The target was a DUF1902 domain-containing protein from Promicromonospora.

Target sequence, possibly a single domain of the protein: MTTYAVIAYQSEQRWTLHAVGVPGAIARAALLDDAESALRELLSRLTAEDADTIAIDLAPMPGPWGFD

Starting nanobody (VHH), numbered sequentially along the chain: EVQLVESGGGLVQPGGSLTLSCAASGFTSSIILTAWYRQAPGKKRELVAGIFDEGYIFYMDSVKGRFTISRDNAKNSVYLQMNSLRAEDTAVYYCAAISNVRNLRFDYWGQGTLVTVSS

In silico complex, binder last:
């Protein structure tokens, strides 16, 4: 199982997820769950891994203030 | 460690333009995301735009179509071209960077540069 760090933010009422360290691993959808599923499928294609073996560790973009 | 210094702020009339610069030094190759935030008096700091190290760029809805972010890797600098400025763009603008994949937090912030849009 490979775990990917993923930065997530919302713009234009759509979520954008970006997997760190994988060029081109960017997915967008109106619902976060849909964007995550799309990203998992994309990562599977880019890395030749089975989608079921891919884990996503989401790190939402900080709000106006950073988090501790 | 990464250090960030903003420049380019000033006074401009509505409809005008400014270019902000964010110069990075230190372990700049470890930067994975550089973003611009802004804070107007009495308001919370808000995300404006960002650029990932591989070149993906995003903008918040309030600035899309008016602001353009770019990067010059030879100068370790990120730029924010601001066009069609409005009074509500008045704020201190900060550049910030994420360089720790383990925590994905903006650990590095510049001192800020003031942009005033006023007649």
């Amino acid at each position: 199982m490979t775990t990917y760090a993923v930065i997530a933010y919302q713009s234009e009422q759509r979520w954008t997820l970006h997997a760190v360290g994988v060029p081109g691993a960017i997915a967008r959808a109106a619902l976060l769950d849909d964007a995550e599923s799309a990203l998992r499928e994309l990562l599977s294609r880019l890395t030749a891994e089975d989608a079921d073996t891919i884990a996503i560790d989401l790190a939402p973009m900080p709000g106006p203030w950073g988090f501790d | 460690e990464v250090q960030l210094v903003e420049s380019g702020g000033g006074l401009v009339q509505p409809g005008g333009s400014l270019t902000l610069s964010c110069a990075a030094s230190g372990f700049t190759s470890s930067i994975i995301l550089t973003a611009w935030y802004r804070q107007a008096p009495g308001k919370k700091r808000e995300l404006v735009a960002g650029i990932f190290d591989e070149g993906y760029i995003f903008y918040m809805d309030s600035v899309k179509g008016r602001f353009t972010i770019s990067r010059d890797n030879a100068k370790n600098s990120v730029y924010l071209q601001m066009n069609s400025l409005r009074a509500e763009d008045t704020a201190v603008y900060y550049c910030a960077a994420i360089s720790n994949v383990r925590n994905l937090r903006f650990d590095y912030w510049g001192q800020g540069t003031l942009v005033t849009v006023s007649s």

Every structure, and the direction of every change in binding, came from computation and was never checked by measurement.

## Variant 1

Let's begin with two mutations in the binder's CDR2 loop, F to S at position 52 and F to I at position 58. They made a poorer predicted binder than the parent sequence, by which I mean the best design so far. Two aromatic rings were removed, but the starting nanobody could not be placed reliably on the target, so I can't say what they had touched.

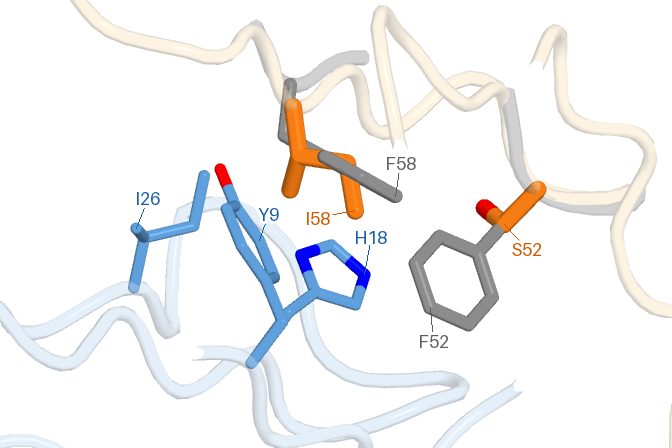
F to S at 52 and F to I at 58 with target Y9, H18 and I26, showing old side chains in gray, new ones in orange and target residues in blue. The close-ups each come from a single predicted structure, whose polar contacts are dashed; the text counts only contacts that most of the models share.

## Variant 2

Next, F to S at position 52 came with E to L at position 54, also in CDR2. Again the predicted binder was poorer. A ring and a negative charge disappeared together, and no dependable binding mode emerged to explain the result.

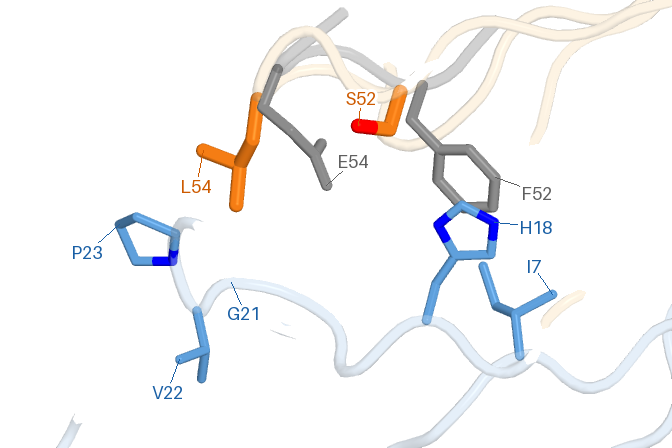
F to S at 52 and E to L at 54, with target I7, H18 and G21.

## Variant 3

Two tyrosines went in here, F to Y at position 52 and, in CDR3, L to Y at position 104, giving a poorer predicted binder. Each added a hydroxyl able to hydrogen bond, but the placement was too uncertain to identify partners.

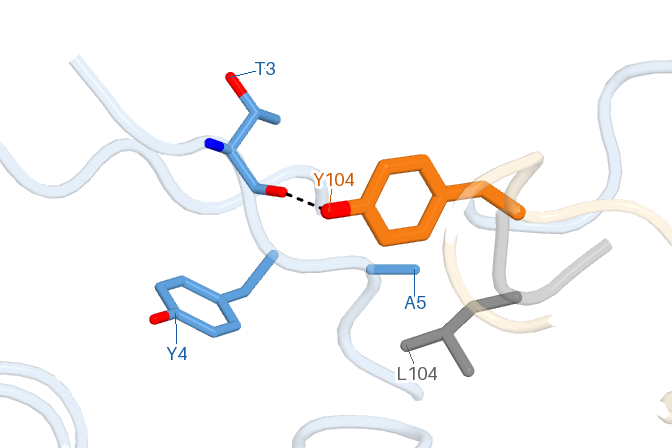
L to Y at 104, with target T3, Y4 and A5.

## Variant 4

Pairing F to T at position 52 with Y to L at position 59 also produced a poorer predicted binder. CDR2 lost two aromatic side chains at once, so I can't blame either individually.

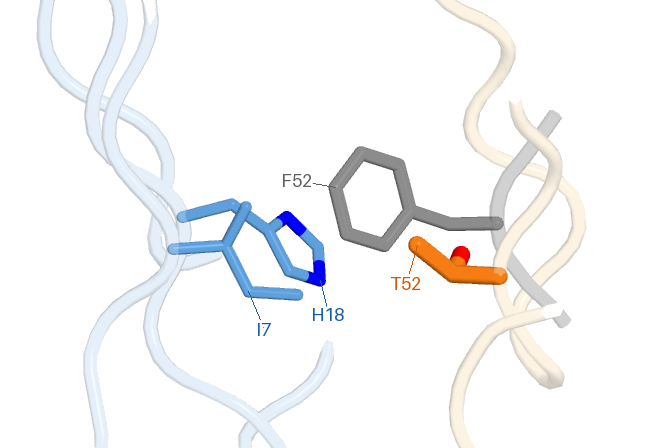
F to T at 52, with target I7 and H18.

## Variant 5

With L to G at position 33 in CDR1 and L to I at position 104, the nanobody was a poorer predicted binder. Glycine removes a side chain and loosens the backbone, which may have mattered, though no trustworthy complex was available to check.

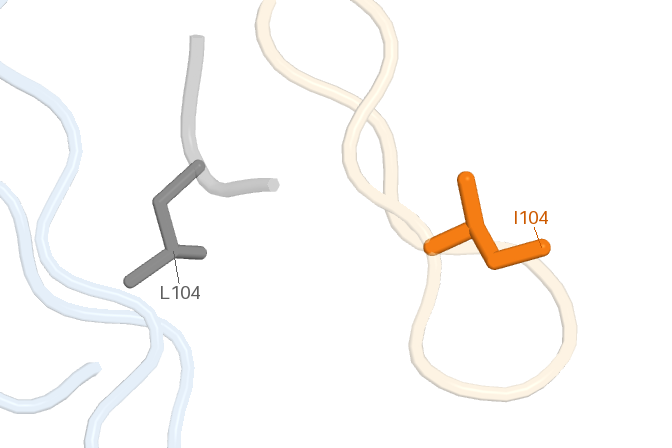
L to I at 104, with no target residue near enough to draw.

## Variant 6

Back in CDR2, F to N at position 52 and Y to L at position 56 yielded a poorer predicted binder. An amide and an aliphatic group replaced two rings, and where the binder sat remained unresolved.

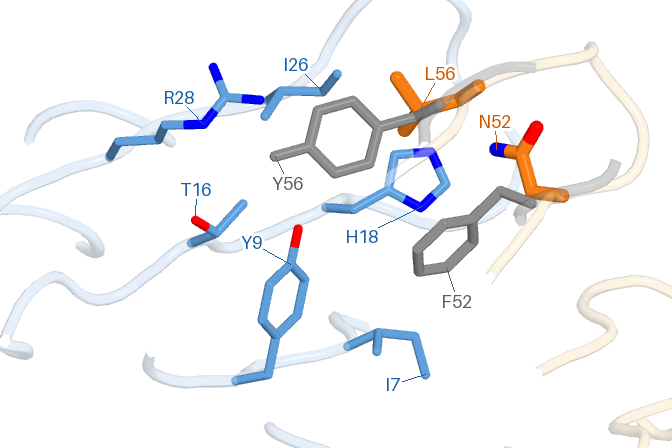
F to N at 52 and Y to L at 56, with target I7, Y9, H18 and I26.

## Variant 7

A single CDR3 mutation, D to H at position 107, made neither a better nor a poorer predicted binder. Removing this negative charge did not settle the binding mode, and the parent sequence stayed.

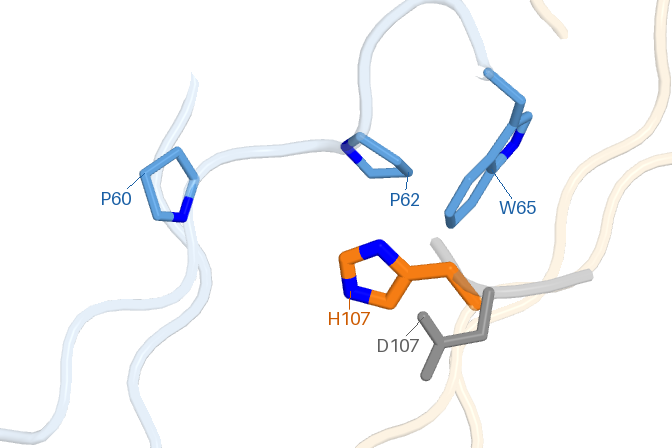
D to H at 107, with target P60, P62 and W65.

## Variant 8

What about F to S at position 52 by itself? It was a poorer predicted binder. This time we can assign the loss to serine in the starting background, although the uncertain structures offered no reason for it.

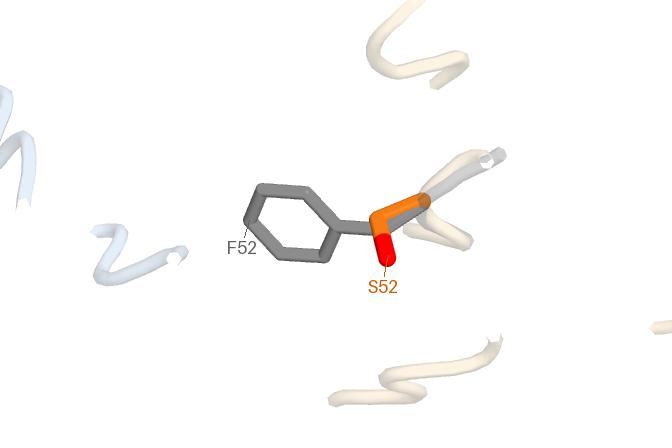
F to S at 52, with no target residue within drawing range.

## Variant 9

In CDR3, L to W at position 104 and F to M at position 106 left the predicted binder about as good as before. Both positions stayed hydrophobic while changing shape, and neither mutation was kept.

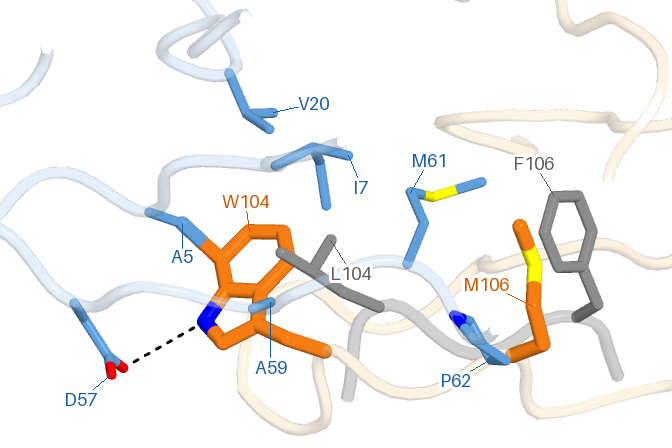
L to W at 104 and F to M at 106, with target A5, I7, A59 and M61.

## Variant 10

On its own, L to I at position 104 gave a comparable predicted binder and was not kept. The isoleucine made no consistent contact with the target. Its neutrality suggests that glycine at 33 was the costly part of variant 5.

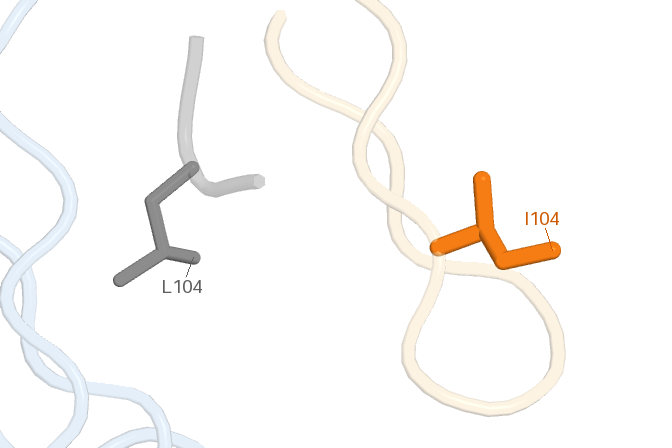
L to I at 104, with no target residue close enough to show.

## Variant 11

F to S at position 52 returned alongside L to F at position 104, and the outcome was a poorer predicted binder. A new ring in CDR3 evidently did not offset the serine, and the placement was still doubtful.

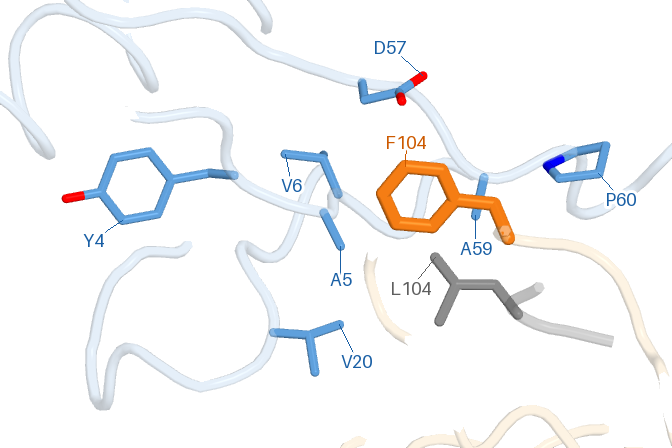
L to F at 104, with target Y4, A5, V6 and A59.

## Variant 12

Now consider L to V at position 33 and E to D at position 54. This was a far better predicted binder, and it became the parent sequence.

Where the start had no reliable contacts, there was now a defined interface. Binder V33 rested against target M61, and binder D54 hydrogen bonded to target H18. Each side chain had kept its chemical character and lost one carbon. Perhaps the shorter pair let the surfaces fit more closely, but because they arrived together, I can't divide the credit.

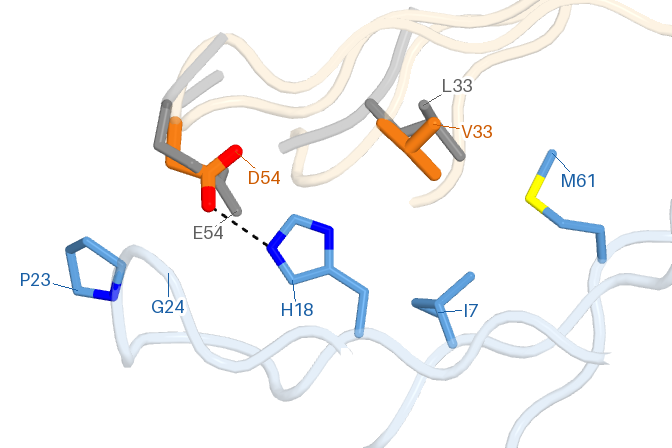
L to V at 33 and E to D at 54, with target I7, H18 and M61.

## Variant 13

On that new parent sequence, F to Y at position 52 and R to V at position 105, in CDR3, made a far poorer predicted binder.

Binder F52 had packed against target I7 and H18. Binder R105 had lain against target A59 and hydrogen bonded to the backbone of A59 and P60. After the mutations, the binder no longer had a reliable placement. A valine side chain cannot make those hydrogen bonds, and tyrosine's hydroxyl may have crowded its site. Either or both could have been responsible.

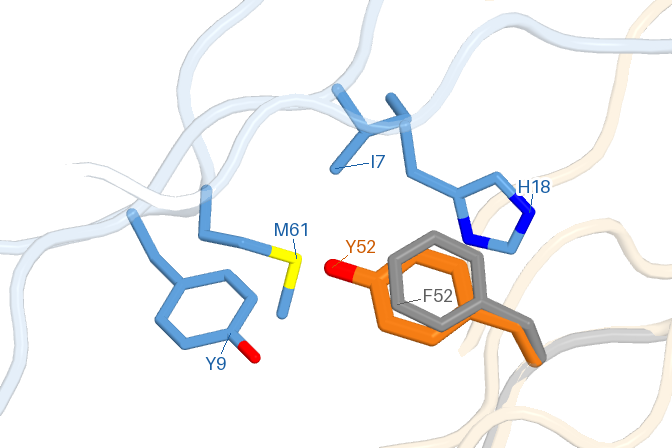
F to Y at 52, overlaid on the parent's pose, with target I7, Y9, H18 and M61.

## Variant 14

Two familiar mutations came next, F to S at position 52 and D to H at position 107. Together they gave a better predicted binder, and both were carried forward.

Binder S52 only grazed target I7, H18 and V20, whereas phenylalanine had packed against the first two. Binder H107 settled against target P62, which aspartate had scarcely reached. The whole nanobody also shifted. Its V33 gained target I7, and its D54 gained target V20 and a hydrogen bond to the backbone of G21. Meanwhile, binder I32 lost its packing with target I7 and V20, as did binder Y37 with target M61.

Remember that in the starting background, the serine alone had hurt and the histidine alone had been neutral. My inference is that, with V33 and D54 present, the pair allowed a different seating. Results from one background did not simply add up in another.

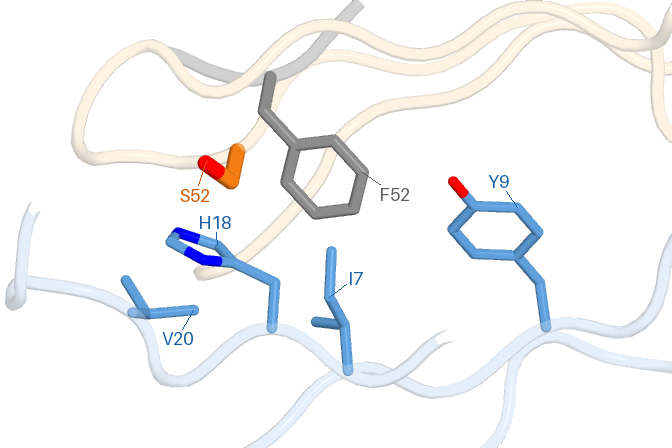
F to S at 52, with target I7, Y9, H18 and V20.

## Variant 15

S to T at position 52 produced a better predicted binder, which became the parent sequence. Threonine packed against target I7, H18 and V20, all of which serine had merely brushed.

Here we have a clean comparison. The extra methyl group probably filled a small, partly hydrophobic gap. Threonine had also appeared in the poorer variant 4, but with a second mutation and without this defined interface, so the argument applies only to this seating.

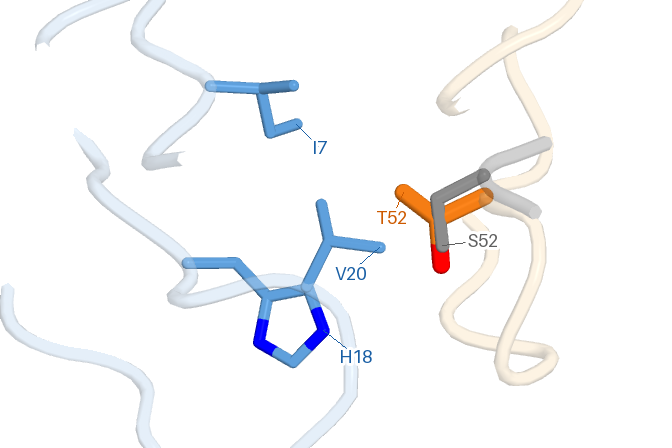
S to T at 52, with target I7, H18 and V20.

## Variant 16

With R to F at position 105, the predicted binder was about equal to the parent sequence, so arginine stayed.

Binder R105 had formed a salt bridge with target D57, hydrogen bonded to the backbone of L58 and leaned on A59. Phenylalanine gave up the polar interactions but lay across target A5, D57, L58 and A59. Broader packing apparently compensated, suggesting that this stretch of strand could accept two quite different chemistries.

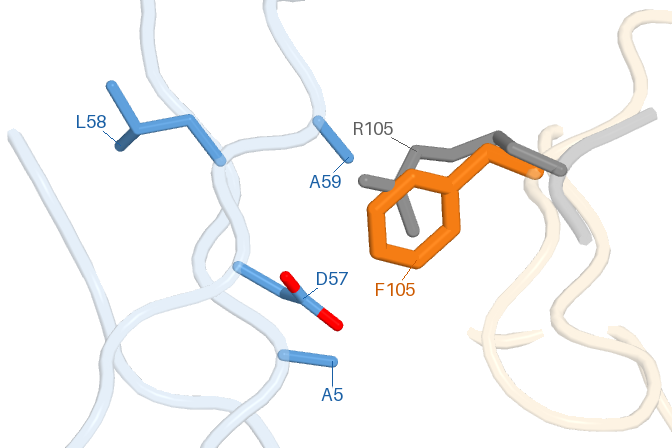
R to F at 105, with target A5, D57, L58 and A59.

## Variant 17

Two phenylalanines, I to F at position 32 in CDR1 and D to F at position 53 in CDR2, resulted in a far poorer predicted binder.

Binder F32 pressed against target A5, I7, V20 and A59, which isoleucine had only skimmed. Position 53 stayed in marginal contact with target V20, while binder T52 lost its packing against target H18. The added bulk may have disturbed the neighboring fit, or losing aspartate may have altered the loop. Notice that more contact at one position did not guarantee a better design.

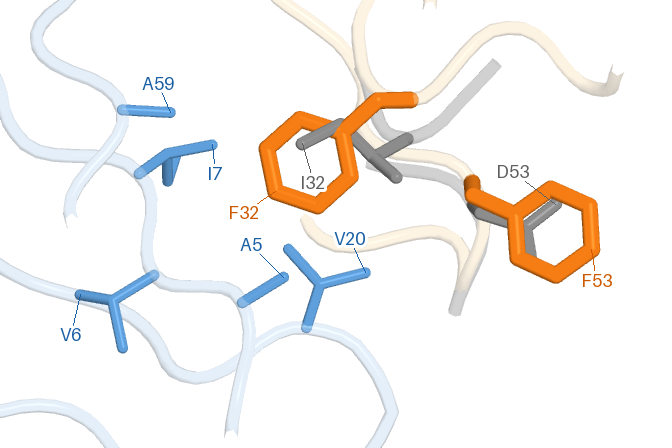
I to F at 32 and D to F at 53, with target A5, I7, V20 and A59.

## Variant 18

Combining D to Y at position 54 with R to F at position 105 gave a far poorer predicted binder, which could no longer be placed with confidence.

Binder D54 had hydrogen bonded to target H18 and the backbone of G21 while nestling against V20 and G21. Binder R105 had held target D57 and L58, but phenylalanine alone had been tolerated there. Suspicion therefore falls mainly on position 54, where a bulky tyrosine probably could not reproduce the hydrogen bonds of a short carboxylate.

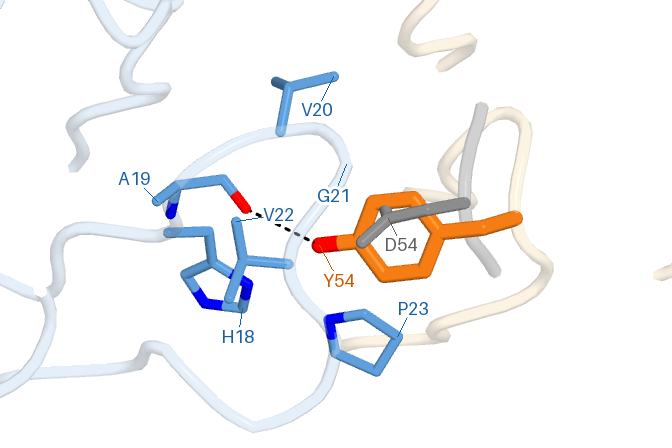
D to Y at 54, with target H18, V20 and G21.

## Variant 19

F to D at position 58 and N to S at position 100, in CDR3, made the nanobody a far poorer predicted binder.

Binder F58 had covered target I7 and Y9. Aspartate kept contact with Y9 and added a hydrogen bond to it, but lost I7. Binder N100 had lightly touched target A5 and D57, whereas serine found no stable partner. Elsewhere, binder Y56 gained a hydrogen bond to target R28, and binder T52 lost its packing with target H18. The new hydrogen bonds seemingly could not repay the lost packing, although neither mutation was tested alone.

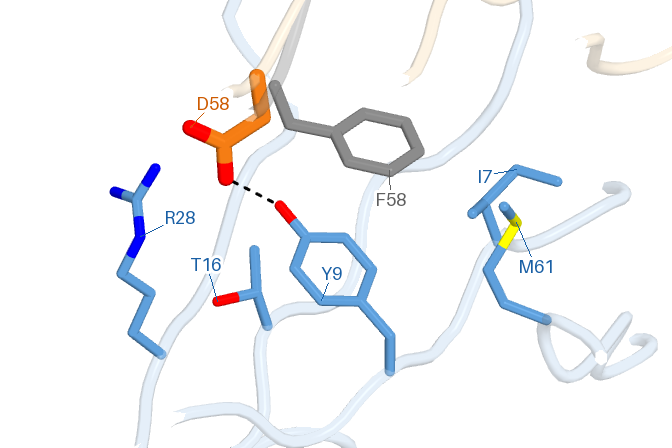
F to D at 58, with target I7, Y9 and R28.

## What the predictions favored

The best design overall was variant 15, a far better predicted binder than the start, with a confidently modelled interface. Relative to the start, it carried L to V at position 33, F to T at position 52, E to D at position 54 and D to H at position 107.

Final sequence: EVQLVESGGGLVQPGGSLTLSCAASGFTSSIIVTAWYRQAPGKKRELVAGITDDGYIFYMDSVKGRFTISRDNAKNSVYLQMNSLRAEDTAVYYCAAISNVRNLRFHYWGQGTLVTVSS

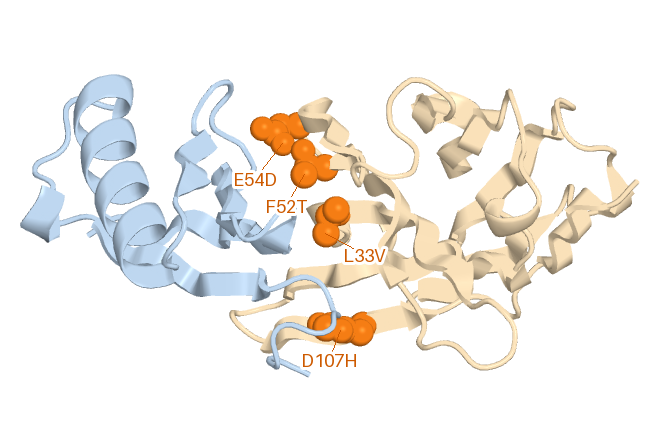
The final complex, with the target in pale blue, the binder in pale orange and side chains that differ from the start as orange spheres.

So what did this target want? At the center, the predictions favored compact side chains: binder V33 against target I7 and M61, and binder T52 against target I7, H18 and V20. Beside them, they favored a short hydrogen bond acceptor, binder D54, reaching target H18 and the backbone of G21.

Aromatic residues covered the neighboring strands, with binder F58 on target I7 and Y9, and binder Y56 on target H18 and I26 while hydrogen bonding to Y9. Along target D57 to A59, binder position 105 accepted either arginine or phenylalanine. Target P62 met the rings of binder H107, Y37 and W109, while binder L47, M60 and I98 added hydrophobic contact around target Y9 and M61. Of those six binder positions, only 107 was varied.

As for what to avoid, the predictions argued against bulky rings at 32 and 53 together, tyrosine at 54, aspartate at 58, and tyrosine at 52 paired with valine at 105, though each warning came from a double mutation. They favored keeping the center small and closely fitted, with its hydrogen bonds and surrounding aromatic packing intact.